# Tuning a nanobody against an archaeal Lrp/AsnC regulator

## The starting design and how it sits

The binder is a nanobody of 122 residues, and its target is an Lrp/AsnC family transcriptional regulator from a Euryarchaeota archaeon, possibly a single domain of it. All structures and outcomes here come from computational scoring of the interface, and none from experiment.

Target sequence: MLHLTQAFVLINVEKGRVKEVLERLKEVEEVLEVDAVTGAYDIIALVRAPDEEALTRDVLLGKIHNIPGITETSTAIILEV

Starting nanobody: QVQLQESGGGSVQPGGSLTLSCAASGYTENLYIMGWFRQAPGKENEGVAAISAKGDGTTYADSVKGRFTISRDNAKDTVYLRMNSLKPEDTAIYYCASDDLYRNGANEWGYWGQGTQVTVSS

Here is the predicted structure of the unmutated complex.
């Protein structure tokens, strides 16, 4: 409970909508950094939440997944090693 | 550099209410997620509630859901914990904590207050 959680959210978008989605992601308060990238995904976002439950409920399901133009997300929780 | 100061603790009877405040000072532009923790004598520190930077998201421990409400007033750089229906089990030192915007290490709560005592007894 309340173990601060950071994750990279790997995001693909509909063709031609990368800039639009990028700008919408910058408006999400839990998104600390976001960049358009090359490779298997179009965008990588760094997010932070009070714990994994809040990350999933409030950030992913509550905000990021609601942005039009996103076709796929994959979440990689940053491990404390 | 951020400094957090809790206030509003005290003694109440079971079923009573208290509101804790946490005033932030210093370089408060970097405050993001803020939260409340508590530590009862001989027990581990436990998370109680957390609130997102704009106040849109809240998280509560199961033991306090429906009884405690976290809120924030960013114009005053202050976070509140309204505690209703208090039980003897809520007796603890309550600490305010804030996310460290500048990452110097792992995902740790970077700033902590000194704590305020809440005692619930007959």
């Amino acid at each position: 409970m309340l173990h601060l959680t950071q994750a990279f959210v790997l995001i693909n978008v509909e063709k031609g909508r990368v800039k639009e989605v990028l700008e919408r992601l910058k408006e999400v308060e839990e998104v600390l950094e976001v960049d358009a990238v090359t490779g298997a995904y179009d965008i990588i976002a760094l997010v932070r939440a009070p714990d994994e439950e809040a990350l999933t409920r409030d950030v992913l399901l509550g905000k990021i997944h609601n942005i039009p133009g996103i076709t796929e997300t994959s979440t990689a929780i940053i491990l404390e090693v | 550099q951020v400094q957090l100061q809790e206030s509003g603790g005290g003694s109440v009877q079971p079923g009573g209410s208290l509101t804790l405040s946490c005033a932030a000072s210093g370089y408060t532009e970097n405050l993001y997620i803020m939260g409340w923790f508590r530590q009862a004598p001989g027990k581990e520190n436990e998370g109680v509630a957390a609130i997102s930077a704009k106040g849109d998201g809240t998280t509560y421990a199961d033991s306090v859901k429906g009884r405690f409400t976290i809120s924030r007033d960013n114009a005053k750089d202050t976070v509140y914990l309204r505690m209703n229906s208090l039980k003897p089990e809520d007796t603890a030192i309550y600490y305010c904590a804030s996310d460290d915007l500048y990452r110097n290490g792992a995902n740790e709560w970077g700033y902590w207050g000194q704590g305020t005592q809440v005692t619930v007894s007959s």

Residues are numbered sequentially along each chain, without an antibody numbering scheme. Mutations always refer to the nanobody.

In CDR1, Tyr32 rests on target Leu32, and Ile33 on target Leu4, Arg48, Ala49 and Pro50. CDR2 gathers around target Glu29, which hydrogen-bonds to Ser52 and to the backbone of Ala53 and Lys54, with the nanobody's Asp56 nearby. In CDR3, Asp99 forms a salt bridge with target Arg48, Asn107 meets target Glu80, and Trp109 binds the target's N-terminal stretch. Phe37 and Ala50 of the nanobody lie against Leu2 in that same stretch.

Each trial mutates the running best, initially this design, and is compared with it.

## Trial 1: Y32F+D100N

Tyr32 in CDR1 lies against target Leu32, while Asp100 in CDR3 makes a backbone hydrogen bond with target Arg48. The mutations remove a hydroxyl from the former and a negative charge from the latter.

The pair ranks lower and is dropped. No reliable pose emerges, so there are no new contacts to inspect. Losing a charge near an arginine could be costly, but the two effects cannot be separated.

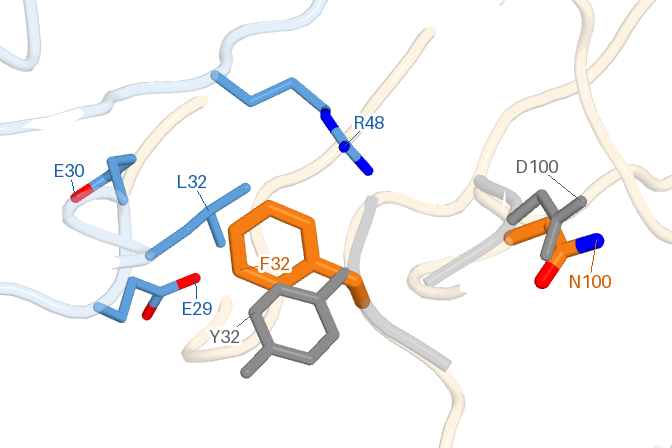
Y32F+D100N near target Glu29, Glu30, Leu32 and Arg48, with old side chains in gray, new ones in orange and target residues in blue. Here and below, any dashes link polar atoms that lie close in one sampled model; some don't hold up in repeat predictions, and the text doesn't count them.

## Trial 2: D56G

Asp56 in CDR2 sits close to target Glu29, which is also negative. Glycine removes its side chain altogether.

Computed binding goes up, and D56G enters the running best. Gly56 makes a backbone hydrogen bond to Glu29. The likely benefit is that a repulsion disappears, and glycine's flexibility may also help the loop turn its backbone toward the glutamate.

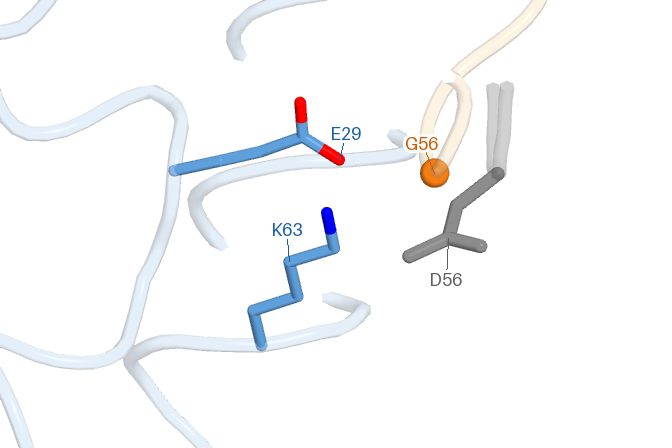
D56G beside target Glu29 and Lys63.

## Trial 3: Y32L

In the running best, Tyr32 hydrogen-bonds to the backbone of target Glu29 and leans on target Leu32 and Arg48. Leucine is hydrophobic too, but has no ring or hydroxyl.

This variant is a poorer predicted binder, so tyrosine stays. The leucine only grazes those target residues. Nanobody Thr58 gains a backbone bond to target Arg57, but the Gly56 bond and some CDR3 packing disappear. A shorter, branched side chain probably cannot cover the surface that a flat ring does.

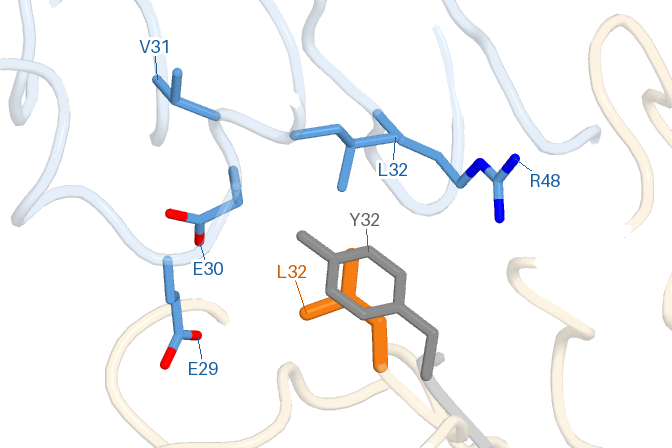
Y32L among target Glu29, Glu30, Leu32 and Arg48.

## Trial 4: A106S

Ala106 in CDR3 touches target Gln6 and makes a backbone hydrogen bond with target Arg48. Serine adds a hydroxyl.

The mutant is superior by the score and becomes the running best. Ser106 keeps the Arg48 bond but no longer packs against Gln6, while neighboring Asn107 gains a backbone bond to target Glu80. The hydroxyl has no evident partner on the target, so it may act by adjusting the loop.

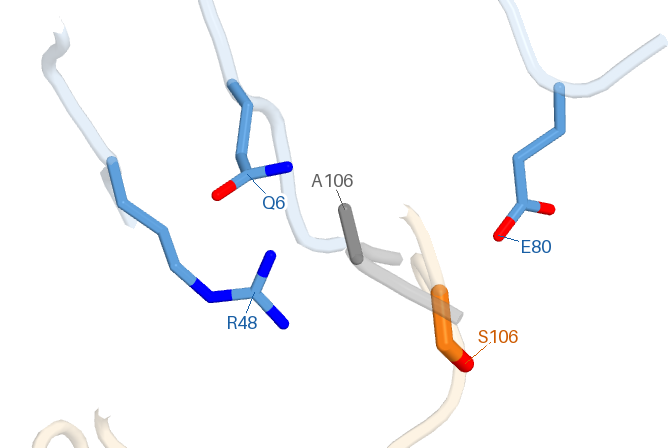
A106S with target Gln6, Arg48 and Glu80.

## Trial 5: Y32F+G105F

Tyr32 bonds to the backbone of target Glu29 and contacts target Leu32, whereas Gly105 in CDR3 hardly reaches target Gln6 and Glu80. Both become phenylalanine.

Computed binding is about level, and the running best is unchanged. Phe32 lies against target Glu30, Leu32 and Arg48. Phe105 covers target Gln6 and Leu46 and makes a backbone bond to Gln6. The added packing may be offset by the loss of the tyrosine's hydrogen bond and of the bond between Ser106 and Arg48.

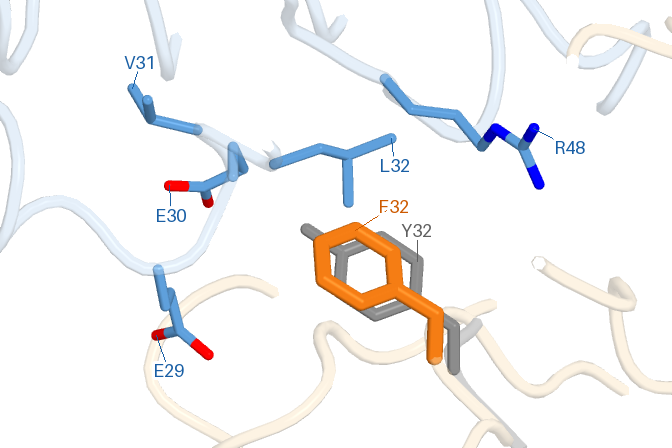
Y32F with target Glu29, Glu30, Leu32 and Arg48.

## Trial 6: I33V

Ile33 in CDR1 sits against target Arg48, Ala49 and Pro50. Valine keeps its branched shape but is one carbon shorter.

The design is predicted to bind far worse and is discarded. It yields no dependable pose, which leaves the cause uncertain. Isoleucine may fill this central patch so closely that even a small gap matters.

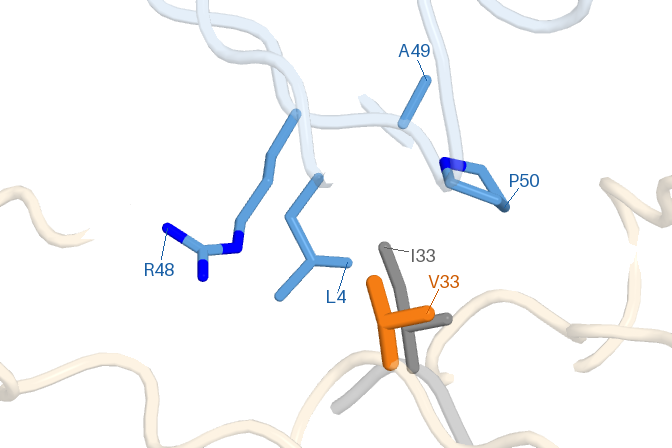
I33V facing target Leu4, Arg48, Ala49 and Pro50.

## Trial 7: Y32D+L101Y

Tyr32 contacts target Leu32 and the Glu29 backbone, and Leu101 in CDR3 just brushes the same leucine. These mutations replace the CDR1 ring with an acid and put a ring in CDR3.

The combination is inferior by the score and is not kept. Tyr101 packs against target Leu32 and bonds to its backbone, but Asp32 makes little contact, and Ser106 loses its bond to target Arg48. The new ring apparently does not make up for the old one, though neither mutation is tested alone.

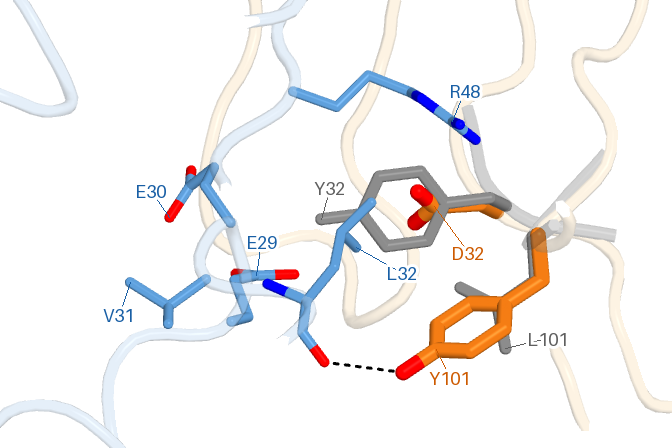
Y32D+L101Y near target Glu29, Leu32 and Arg48.

## Trial 8: Y32F+S52T

Tyr32 again starts against target Leu32, bonded to the Glu29 backbone, while Ser52 in CDR2 hydrogen-bonds to Glu29. One loses a hydroxyl and the other gains a methyl group.

This pair ranks higher, and both mutations are carried forward. Phe32 spreads over target Glu29, Glu30 and Arg48, and Thr52 preserves the hydrogen bond, although Asp99 loses touch with target Leu4. The tyrosine hydroxyl thus seems dispensable here, and threonine's branching may steady CDR2. Y32F has fared differently with each partner, so it cannot be credited alone.

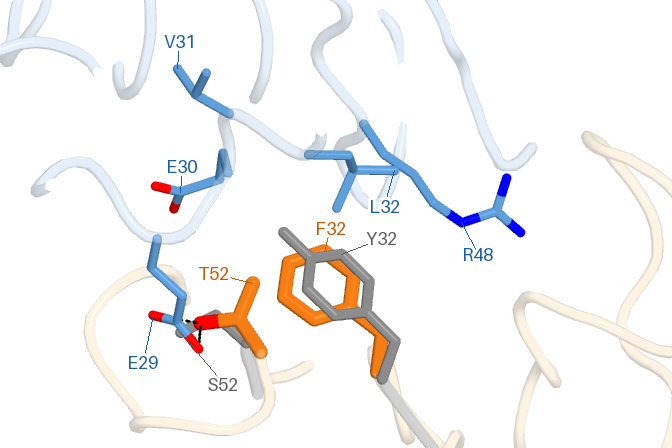
Y32F+S52T around target Glu29, Glu30 and Arg48.

## Trial 9: A50M+G56R

Ala50 in CDR2 nestles against target Leu2 and Pro50, and Gly56 offers its backbone to target Glu29. Both receive long side chains, one hydrophobic and one positive.

Computed binding falls sharply, and the running best stands. The complex cannot be modelled with confidence. Methionine may crowd a tight space, or arginine may disturb the turn despite carrying a charge opposite to that of Glu29.

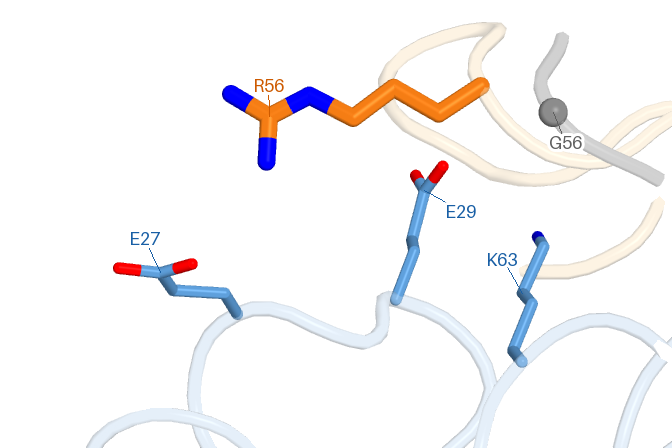
G56R near target Glu27, Glu29 and Lys63.

## Trial 10: K54R

Lys54 in CDR2 lies along target Glu29 and hydrogen-bonds to it through the backbone. Arginine retains the positive charge.

The two designs rank about equally, so lysine remains. Arg54 makes the same contacts, while Ile33 loses its packing against target Arg48. A backbone bond and a long side chain are available from either residue, which probably explains the tie.

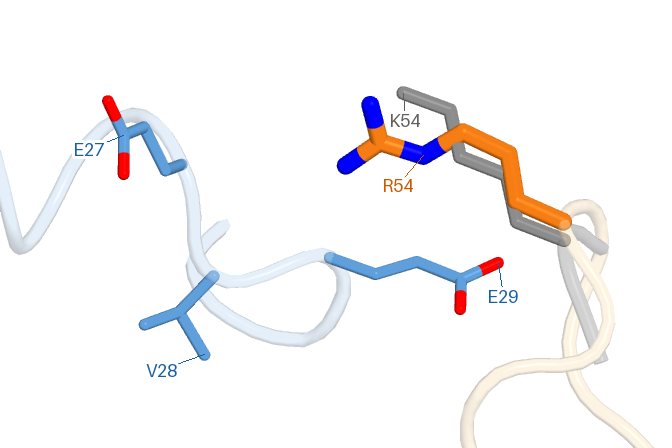
K54R with target Glu27, Val28 and Glu29.

## Trial 11: G55Y

Gly55 in CDR2 has only slight contact with target Glu29. Tyrosine introduces a large ring there.

The mutant is predicted to bind worse and is set aside. Tyr55 packs on Glu29 and makes a backbone bond to it, but Gly56 loses its own. At target Arg48, a new Asp100 bond comes with the loss of Asp99 packing and the Ser106 bond. The ring seems to gain local contact by shifting the wider interface.

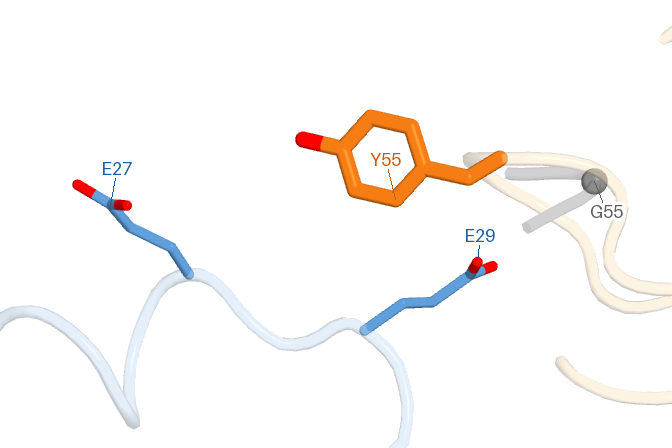
G55Y beside target Glu27 and Glu29.

## Trial 12: T52N+G57H

Thr52 hydrogen-bonds to target Glu29, and Gly57, also in CDR2, skims target Glu29, Glu30 and Lys63. Both become larger polar residues.

The result ranks far lower and is dropped. Asn52 bonds to both glutamates and His57 rests on target Asp58, yet the Gly56 bond is lost, and nanobody Glu108 comes near the like-charged target Glu80. The added bulk may displace the nanobody, although the contacts only partly explain so large a fall.

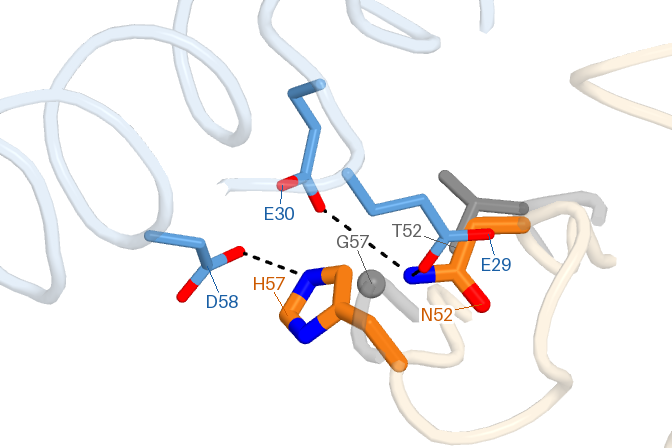
T52N+G57H with target Glu29, Glu30 and Asp58.

## Trial 13: G57S+T59S

Gly57 has just its faint contacts with target Glu29, Glu30 and Lys63, while Thr59 in CDR2 leans on target Pro50. Both become serine.

The double mutant is a better predicted binder and takes over as the running best. Ser57 bonds to target Glu30 through both side chain and backbone, and fits against target Pro50 and Asp58. Ser59 bonds to target Asp51. Between them, Thr58 gains backbone bonds to target Arg57 and Asp58, and framework Lys65 forms a salt bridge with target Glu53. Small hydroxyl side chains plausibly let this segment settle close to the acidic surface, though the share of each serine is unknown.

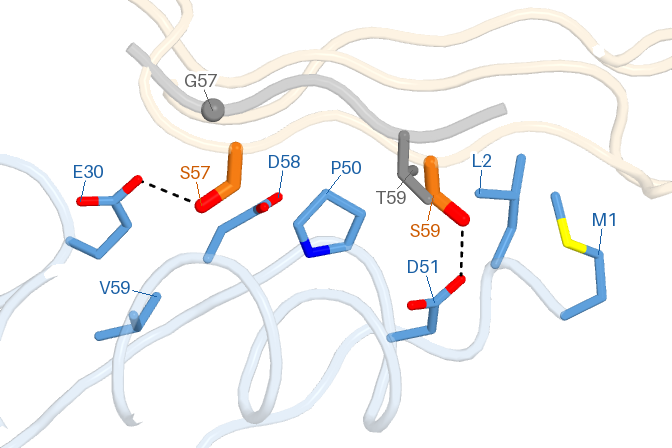
G57S+T59S against target Glu30, Pro50, Asp51 and Asp58.

## Trial 14: W109D

Trp109 in CDR3 covers target Leu2 and Leu4 and hydrogen-bonds to the Leu2 backbone. Aspartate is much smaller and charged.

This design is far inferior by the score, so tryptophan is retained. Asp109 has no stable contact with the target. Some packing appears elsewhere, but Ala50 leaves Leu2, and both Asp99 and Ser106 lose contacts with target Arg48. The indole probably anchors the target's hydrophobic N-terminal stretch in a way that a carboxylate cannot.

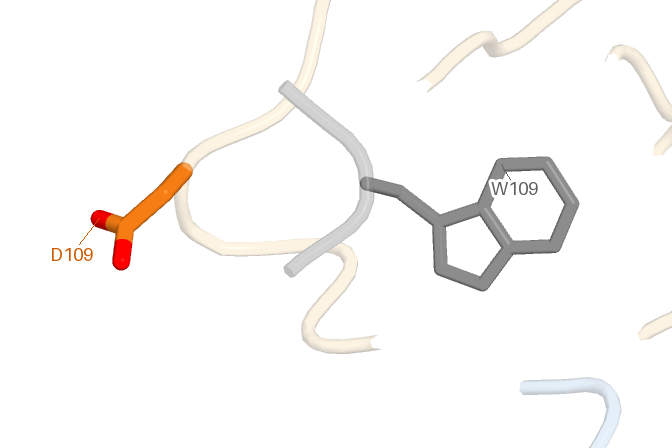
W109D with the old binder laid onto the new pose, where no target residue is close enough to be drawn.

## Trial 15: F32D+S57G

Phe32 lies over target Glu29, Glu30 and Arg48, while Ser57 bonds to Glu30 and touches target Pro50 and Asp58. The mutations put an acid in CDR1 and return position 57 to glycine.

Computed binding goes down steeply, and neither mutation is kept. Asp32 forms a salt bridge with Arg48, but the ring's packing is gone, as are Asp99's packing on that arginine and Ser106's bond to it. Gly57 scarcely meets the target, and Thr58 loses its bond to Asp58. The salt bridge appears to be poor compensation for these combined losses.

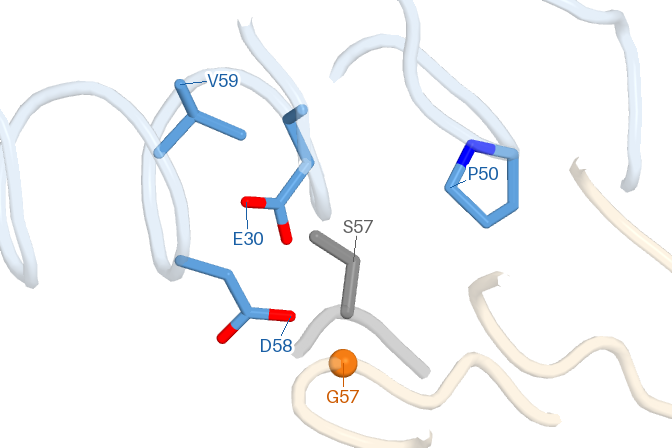
S57G near target Glu30, Pro50, Asp58 and Val59.

## Trial 16: I33K

Ile33 is cradled by target Leu4, Arg48, Ala49 and Pro50. Lysine is longer, unbranched and positive.

The variant is a much poorer predicted binder and is rejected. No trustworthy pose is found. A charge in a largely nonpolar patch beside an arginine is likely unfavorable, and together with I33V this suggests that both shape and hydrophobicity matter here.

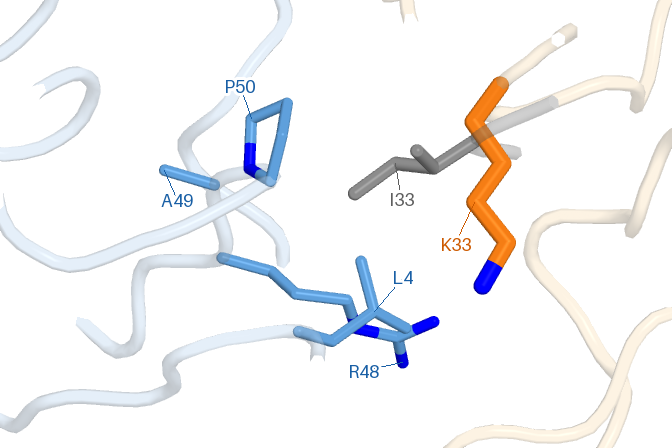
I33K facing target Leu4, Arg48, Ala49 and Pro50.

## Trial 17: S57K+N107W

Ser57 bonds to target Glu30 and sits against target Pro50 and Asp58, while Asn107 in CDR3 touches target Glu80. Both side chains are enlarged considerably.

The pair ranks much lower, leaving the running best in place. The pose is too uncertain to show which mutation is responsible. Lysine could complement the nearby acids but may not fit where serine does, and tryptophan may crowd its own site.

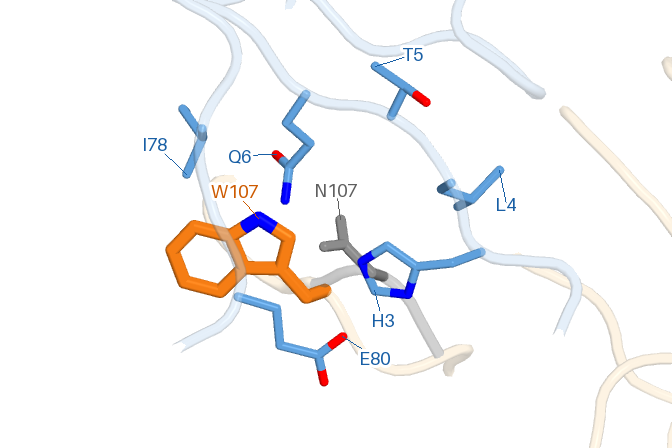
N107W near target Leu4, Gln6, Ile78 and Glu80.

## Trial 18: S59T+L101I

Ser59 hydrogen-bonds to target Asp51, and Leu101 rests on target Leu32. Both are exchanged for close relatives that branch at the beta carbon.

The design is predicted to bind worse and is not adopted. Thr59 keeps the hydrogen bond and adds packing on target Pro50 and Asp51, while Ile101 contacts target Arg48 instead of Leu32. Leaving that leucine may be the cost, but the contacts do not settle it.

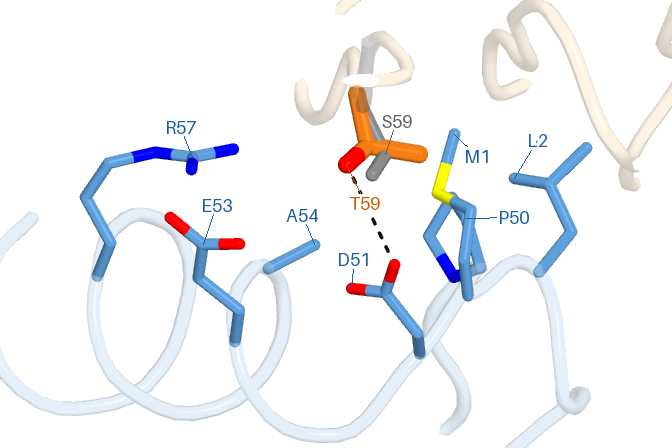
S59T near target Pro50, Asp51, Glu53 and Arg57.

## The resulting design

The best design overall comes from trial 13 and carries Y32F+S52T+D56G+G57S+T59S+A106S. It ranks far higher than the starting nanobody, and its interface is predicted with confidence.

Final nanobody: QVQLQESGGGSVQPGGSLTLSCAASGYTENLFIMGWFRQAPGKENEGVAAITAKGGSTSYADSVKGRFTISRDNAKDTVYLRMNSLKPEDTAIYYCASDDLYRNGSNEWGYWGQGTQVTVSS

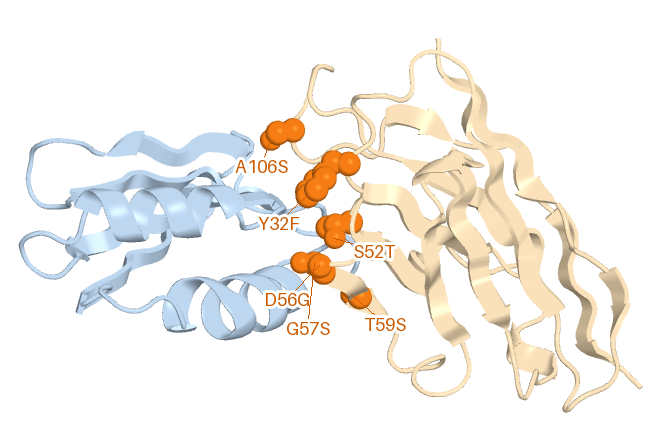
The whole final complex, with the target in pale blue, the nanobody in pale orange and side chains that differ from the start as orange spheres.

## What this target wants from a binder

The predictions favor a closely fitted hydrophobic center. This means isoleucine at nanobody position 33, against target Leu4, Arg48, Ala49 and Pro50, and tryptophan at 109, over target Leu2 and Leu4. Position 32 does best with an aromatic ring. Ala50 and Leu101 supply further packing, though each was changed only alongside another residue.

Along the target's acidic Glu29, Glu30, Asp51 and Asp58, the models prefer a compact CDR2 that bonds through its backbone and small hydroxyl groups: threonine at 52, glycine at 55 and 56, and serine at 57 and 59. Position 54 accepts lysine or arginine. At target Arg48, the favored arrangement keeps the salt bridge from Asp99, which was never mutated, and the backbone bond from Ser106.

The predictions argue against an acid at position 56 beside target Glu29, charges at 32, 33 or 109, a shorter side chain at 33, and added bulk at 55 through 57. A new contact is a poor guide by itself, since several lower-ranking designs gain one while giving up others across the interface.